Student: What surface does this minibinder cover on its target, a TIGR03085 family protein from Thermomonosporaceae?

Target: MDTQSNSGPAGSADQANPARAERRLLCDALVESGPEAPTLCAGWTTADLAAHLVVREGRPDTWPGMALRPLGFHTERVRRRTKRVTPFPQLVERIREGPPKWSLYALPGADKSANTVEYFVHHEDIRRAVPDWTPRELPPGLEEVLWRRLKIARFVLRKVSVEVTLVRPDGKTLRVGKGARAARVHGPIGELVLWALGRCDVAQVRFTGDAEAVEVLRQESWRL

Starting binder: DDDWEEEEIKAHEKAYKVFEEVRKNNAAGGPGFAKAAALIAALTYKELLQFKSVFTLYYLRNLF

The two are predicted to dock like this:
């Protein structure tokens, strides 16, 4: 059951399910920080982030709503109301319970790795928003889920104007982007994920390669 | 040495292309909206699951 199979041991279900483990750690971080702590999400406190997660996971029509950008104002209005009318401990408990059974995030066969990435990144959005944060050691199971998501999602990353190669400590690589000039981004898998998802100021990565390509990547001028 | 499945990658790539069309054509009620709705309706179940994954990654990148 725990031997590289698709399920973990019975006594270690949280450890075998990185999405559940990261959701729990994210919720613990929310409790420890309280509702008024900063996050890396511009303009959001921990209460804003918690309300965001409750709304996002509880929305019944997330896919059609993506096509209707006027819902951006509606989504923000719903998030602010949820934050205002729901006590912070209740927001945290709704996140801890996970998505409602009728949600697309709870569907059988749903890609649990996308949930893992979201929880991991938002957990780090809380952790790295305070002075003197330090990187944490990630369990190997979490790292492999994060790396798989990067491999699967590399088309999303292709909007960079240079050839970028992500390099993990064991030497495995993932090439993204096109361009005449090339750069390599080195670091632990979690740092590569944070960098790839826009947390460039706090991602502990090292750059090598063509100086012009590296400058493009340092300036954070690239977007999806 | 990579463990990804080719089918999952193909589904993600198709979902990403549909997401980009949806994002470009998100004016409600116009011809672009109808095209976006038709593209979404044509996705298989696996591709629809990847569409959710694409949206999650896009949203995480754009929270800055």
């Amino acid at each position: 059951m725990d031997t590289q199979s698709n399920s973990g041991p019975a006594g270690s279900a949280d450890q075998a399910n990185p999405a559940r483990a990261e959701r729990r750690l994210l919720c613990d971080a929310l409790v420890e920080s309280g509702p008024e702590a900063p996050t890396l999400c511009a303009g959001w406190t921990t209460a804003d982030l918690a309300a965001h997660l409750v709304v996002r996971e509880g929305r019944p029509d997330t896919w059609p709503g993506m096509a209707l950008r006027p819902l951006g104002f509606h989504t923000e209005r719903v998030r602010r109301r949820t934050k205002r009318v729901t006590p912070f401990p209740q927001l945290v408990e709704r996140i801890r319970e996970g998505p409602p059974k009728w949600s697309l995030y709870a569907l059988p066969g749903a890609d649990k790795s996308a949930n893992t990435v979201e929880y991991f990144v938002h957990h780090e959005d809380i952790r790295r928003a305070v002075p003197d944060w330090t990187p944490r050691e990630l369990p190997p199971g979490l790292e492999e889920v994060l790396w798989r998501r990067l491999k699967i999602a590399r088309f999303v990353l292709r909007k960079v104007s240079v050839e970028v190669t992500l390099v993990r400590p064991d030497g495995k690589t993932l090439r993204v982007g096109k361009g005449a000039r090339a750069a390599r981004v080195h670091g632990p898998i979690g740092e590569l994920v944070l960098w790839a998802l826009g947390r460039c100021d706090v991602a502990q990565v090292r750059f090598t390669g063509d100086a012009e390509a590296v400058e493009v990547l340092r300036q954070e001028s690239w977007r999806l | 040495d990579d463990d990804w499945e080719e089918e999952e990658i193909k589904a993600h790539e198709k979902a990403y292309k549909v997401f980009e069309e949806v994002r470009k054509n998100n004016a409600a009620g116009g011809p672009g909206f109808a095209k976006a709705a038709a593209l979404i309706a044509a996705l298989t179940y696996k591709e629809l699951l990847q569409f959710k994954s694409v949206f999650t990654l896009y949203y995480l990148r754009n929270l800055f």

Tutor: A largely helical one, with nonpolar patches around Val117 and Phe155 and charged residues such as Arg148 and Arg149. The 64-residue binder mainly uses its first and third helices. All structures and binding effects here are computed, not measured.

Student: Each step edits the incumbent, the best design so far. The first combines E8Y and R61I. Binder Glu8 forms salt bridges with target Arg148 and Arg149, while binder Arg61 rests on target Leu197 and Leu224. What happens?

Tutor: Predicted affinity falls sharply, and the variant has no reliable placement. Removing the salt bridges may matter, but the edits cannot be separated.

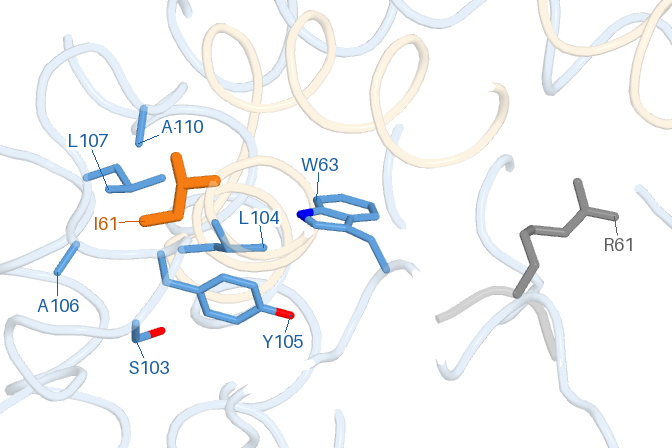
R61I, overlaid on the earlier pose near target Trp63 and Tyr105, with the old side chain gray, the new orange and the target blue. These views use one predicted model apiece and draw its polar contacts as dashes; the text follows the consensus of the predictions, so the two can differ.

Student: What about Y16F? Tyr16, in the first helix, touches target Phe155 and Val156.

Tutor: It is expected to reduce affinity. The hydroxyl may be useful, though the pose is too uncertain to show how.

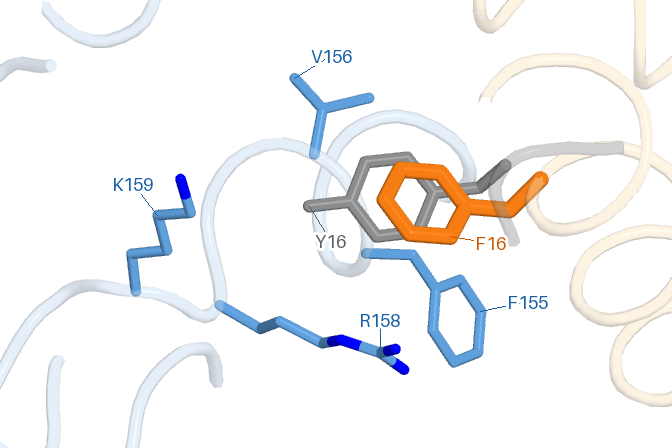
Y16F beside target Phe155, Val156, Arg158 and Lys159.

Student: And E5W with H12V? Glu5 has no steady partner, and His12 lies against target Ile152 and Ala153.

Tutor: Predicted affinity falls steeply. No dependable pose emerges, and either edit could be responsible.

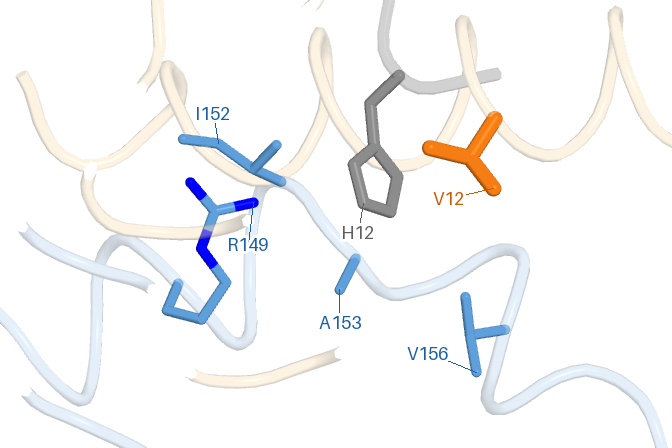
H12V, overlaid on the earlier pose near target Ile152 and Ala153.

Student: Suppose that same histidine changes alone, as H12A?

Tutor: Predicted affinity rises, making this the incumbent. Ala12 nestles against target Ile152 and Phe155, while binder Glu5 reaches target Lys151 and binder Leu57 reaches target Ala153. A small side chain probably lets both helices settle closer.

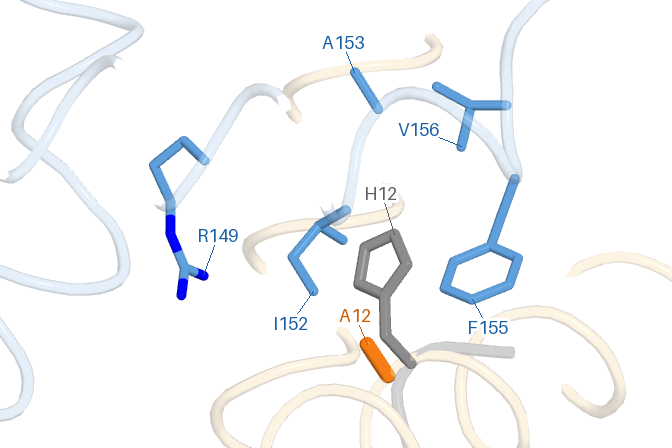
H12A among target Ile152, Ala153 and Phe155.

Student: In this incumbent, Arg61 of the third helix touches target Leu157, Leu197 and Arg223. How does R61W fare?

Tutor: It is expected to reduce affinity greatly. There is no trustworthy pose, but the rigid ring may fit poorly where a flexible chain lay.

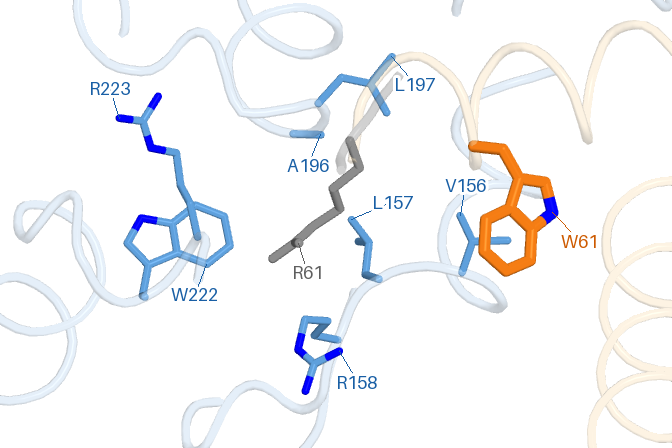
R61W, overlaid on the earlier pose near target Leu157, Leu197 and Arg223.

Student: And R61L, at the same spot?

Tutor: Again predicted affinity falls far, with the placement unresolved. Nonpolar character alone apparently cannot replace arginine.

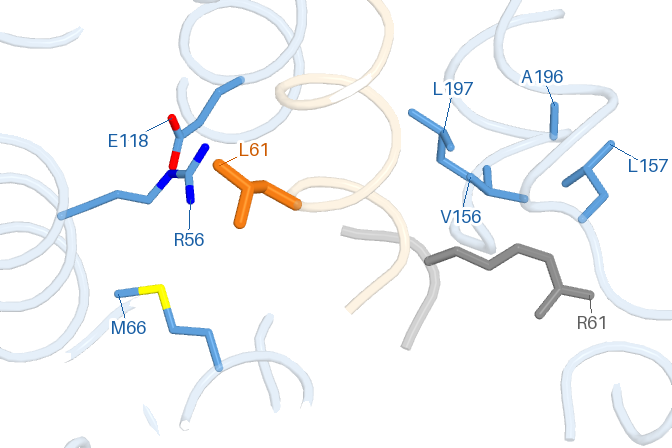
R61L, overlaid on the earlier pose near target Leu157 and Leu197.

Student: What does R61A do?

Tutor: It brings another large fall in predicted affinity and no clear pose. Alanine is small, so crowding is unlikely to explain all these losses.

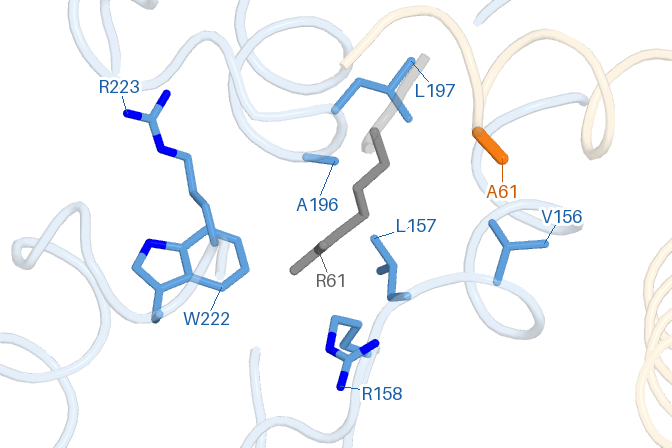
R61A, overlaid on the earlier pose near target Ala196 and Leu197.

Student: And reversing the charge, with R61D?

Tutor: That too is expected to reduce affinity severely, leaving the contacts uncertain. Perhaps this position needs both reach and a polar tip, and aspartate is short.

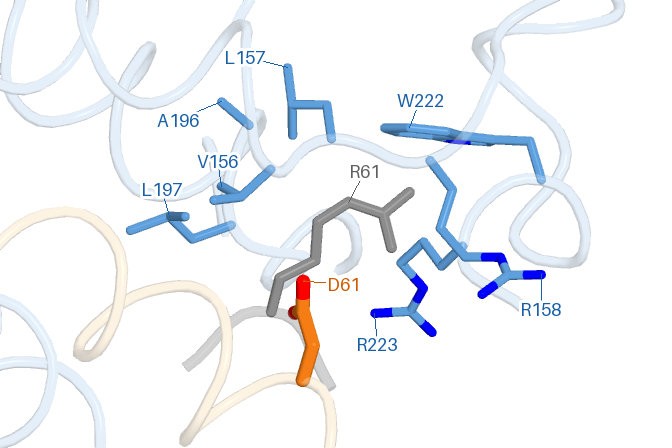
R61D, overlaid on the earlier pose near target Arg158 and Arg223.

Student: Next come T56H and Y59D, in the third helix. Thr56 hydrogen-bonds to target Arg56, and Tyr59 to target His52 and His122.

Tutor: Predicted affinity falls heavily, without a credible pose. The pair plausibly disrupts this polar network, though each edit's share is unknown.

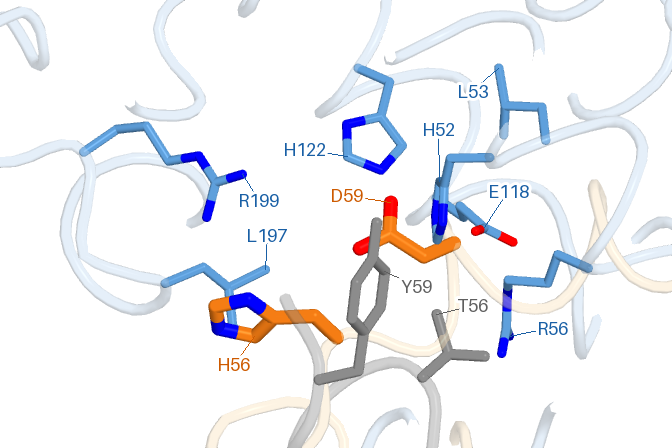
T56H and Y59D, overlaid on the earlier pose near target His52, Arg56 and His122.

Student: How about R23Y with F55I? Arg23 touches target Leu68, and Phe55 sits on target Trp63, Met66 and Ala67.

Tutor: Together they are expected to reduce affinity markedly. Lost aromatic packing is one possibility, but with two edits and an unsettled pose, it remains a guess.

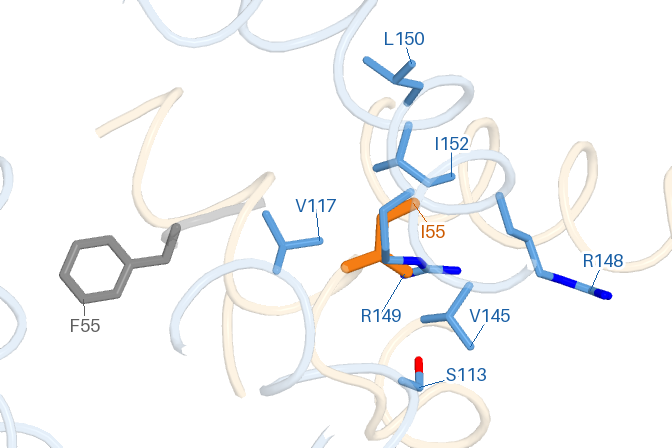
F55I, overlaid on the earlier pose near target Val117 and Arg149.

Student: Back in the first helix, Glu13 leans on target Phe155. What follows from E13V?

Tutor: Predicted affinity falls. Val13 keeps that contact, but binder Ala12 loses target Ile152 and Phe155. The branched side chain may shift the helix.

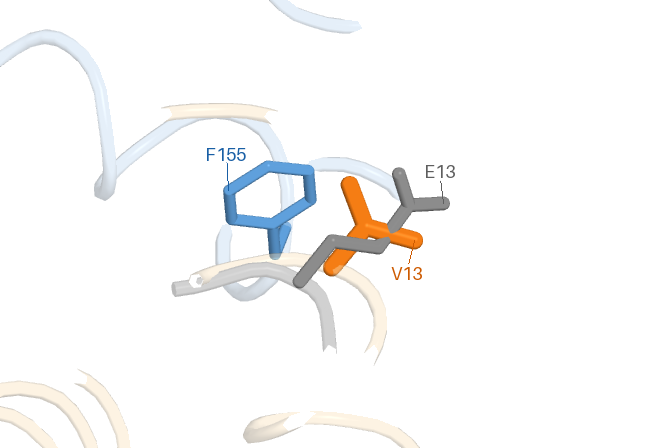
E13V beside target Phe155.

Student: Now E8Y with K52Y. Glu8 pairs with target Arg148 and Arg149. Lys52 touches target Trp63, Tyr105 and Ala114, hydrogen-bonds to Asn115 and lies near positively charged Arg56.

Tutor: The fall in predicted affinity is large. Tyr8 meets target Ser113 instead of the arginines, and Tyr52 retains only Trp63. Binder Gln50 also loses its hydrogen bond to target Arg149. Leaving those arginines probably costs something, though neither edit is isolated.

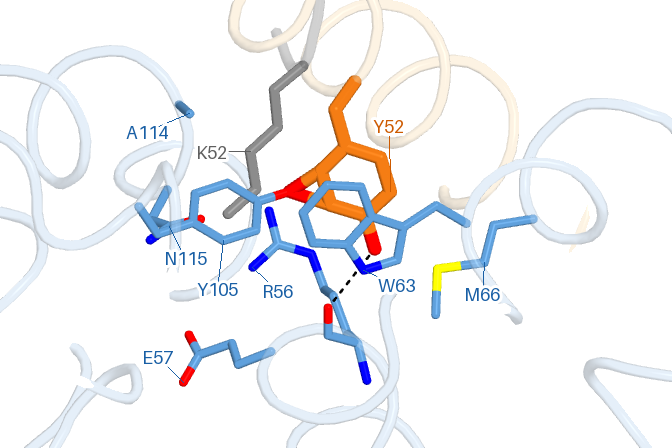
K52Y among target Arg56, Trp63, Tyr105 and Asn115.

Student: What of W4D with N26L, at opposite ends of the first helix? Trp4 only grazes target Arg148, and Asn26 touches target Leu68.

Tutor: Predicted affinity rises sharply, and both edits join H12A in the incumbent. Leu26 rests on target Pro64, while Asp4 hardly reaches Arg148. Binder Arg23 gains a hydrogen bond to the backbone of target Ala67. Leucine may suit that nonpolar edge, and aspartate the nearby positive charge, but neither earns the credit alone.

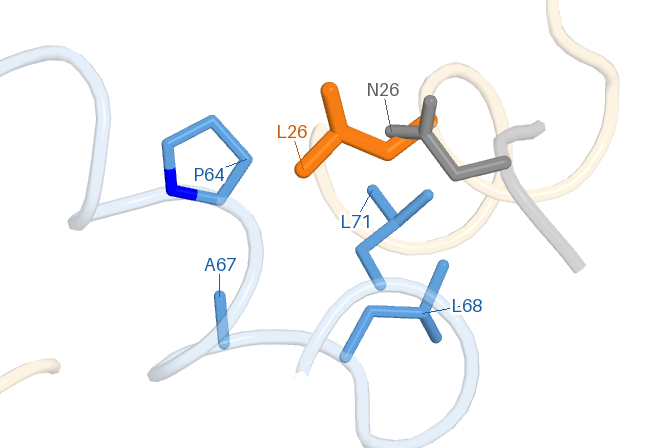
N26L beside target Pro64, Ala67 and Leu68.

Student: Leu60, in the third helix, sits among target Val117, Glu118, Val121, His122 and Leu197. What does L60Y do?

Tutor: It is expected to reduce affinity. Tyr60 hydrogen-bonds to target His52, Glu118 and His122, but gives up the valines, Leu197 and a backbone hydrogen bond to target Arg199. The new bonds apparently do not repay the lost fit.

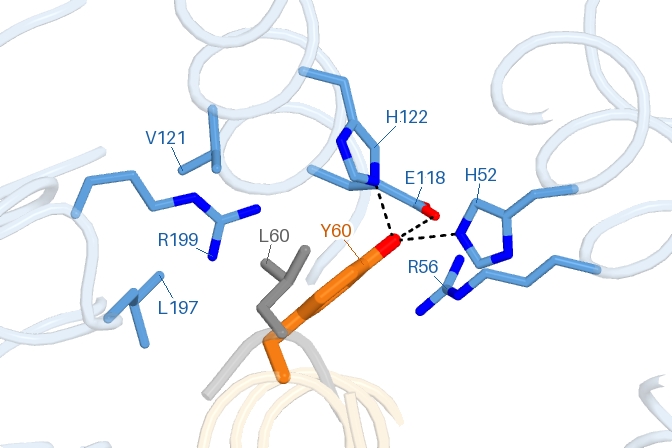
L60Y among target His52, Glu118 and His122.

Student: And K52L? In the incumbent, Lys52 touches target Tyr105.

Tutor: This edit is expected to enhance affinity and is carried forward. Leu52 meets target Leu104. Binder Tyr59 gains hydrogen bonds to target Arg56 and Glu118, while binder Thr56 loses its bond to Arg56. An uncharged aliphatic side chain likely suits this greasy patch better.

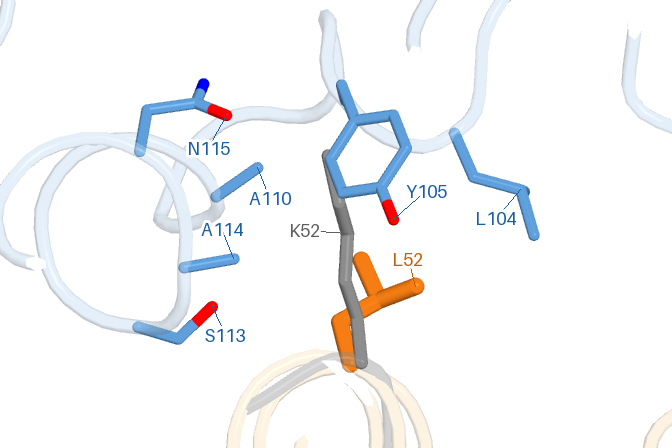
K52L beside target Leu104 and Tyr105.

Student: Leu60 still has the same neighbors. What about L60I?

Tutor: Predicted affinity is essentially unchanged, so the incumbent stays. Ile60 loses target Val117 but keeps the other contacts, suggesting that a similarly sized nonpolar residue suffices.

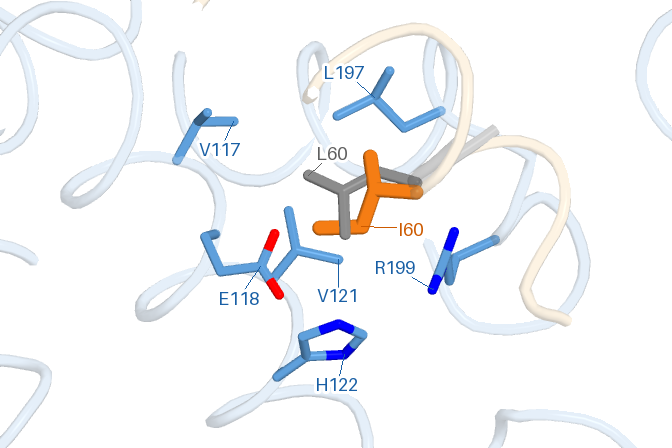
L60I among target Val117, Val121 and Leu197.

Student: And R61Q with F64Q? Arg61 now hydrogen-bonds to the backbone of target Ala196 and touches Leu197, Gly198, Arg223 and Leu224. Phe64, in the binder's tail, touches target Gly198, Arg199 and Arg223.

Tutor: Predicted affinity holds about level, and neither edit is kept. Gln61 hydrogen-bonds to the backbone of target Val156 and Arg158 and lies against Leu157 and Leu197, while Gln64 retains only Gly198. Glutamine may stand in for arginine as a long hydrogen-bond donor, although the two edits could offset each other.

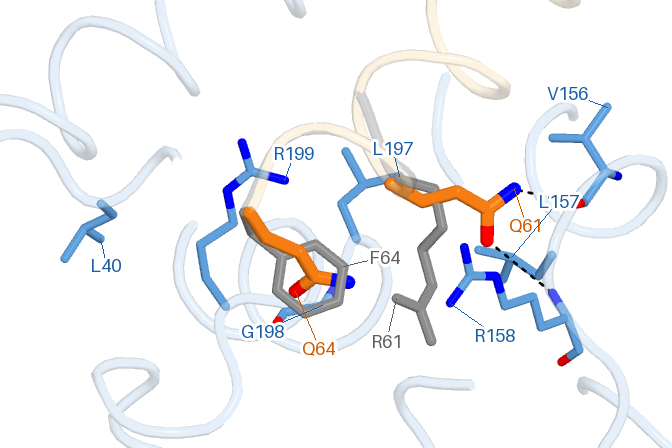
R61Q and F64Q near target Val156, Arg158, Leu197 and Gly198.

Student: Which design comes out best overall?

Tutor: The one carrying W4D, H12A, N26L and K52L, with predicted affinity far above the start: DDDDEEEEIKAAEKAYKVFEEVRKNLAAGGPGFAKAAALIAALTYKELLQFLSVFTLYYLRNLF

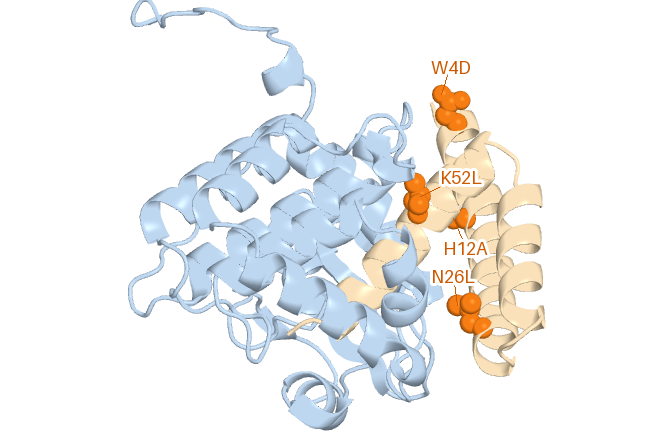
The whole final complex, with the target pale blue, the binder pale orange and side chains that differ from the start as orange spheres.

Student: So what does this target want from a binder?

Tutor: In the first helix, the predictions favor a small alanine at 12 against target Ile152 and Phe155, with Glu13 and Tyr16 retained beside it. They favor Asp4 and Leu26 as a pair.

In the third helix, they favor leucine at 52 against target Leu104, leucine or isoleucine at 60 by target Val121 and Leu197, and a long hydrogen-bond donor at 61 that reaches the target backbone.

Binder Glu8, facing the target's arginines, aromatic Phe55 and polar Thr56 and Tyr59 also seem worth keeping, though that evidence comes from paired edits. The predictions argue against valine at 13, phenylalanine at 16, tyrosine at 60 and, most strongly, a nonpolar or short acidic residue at 61.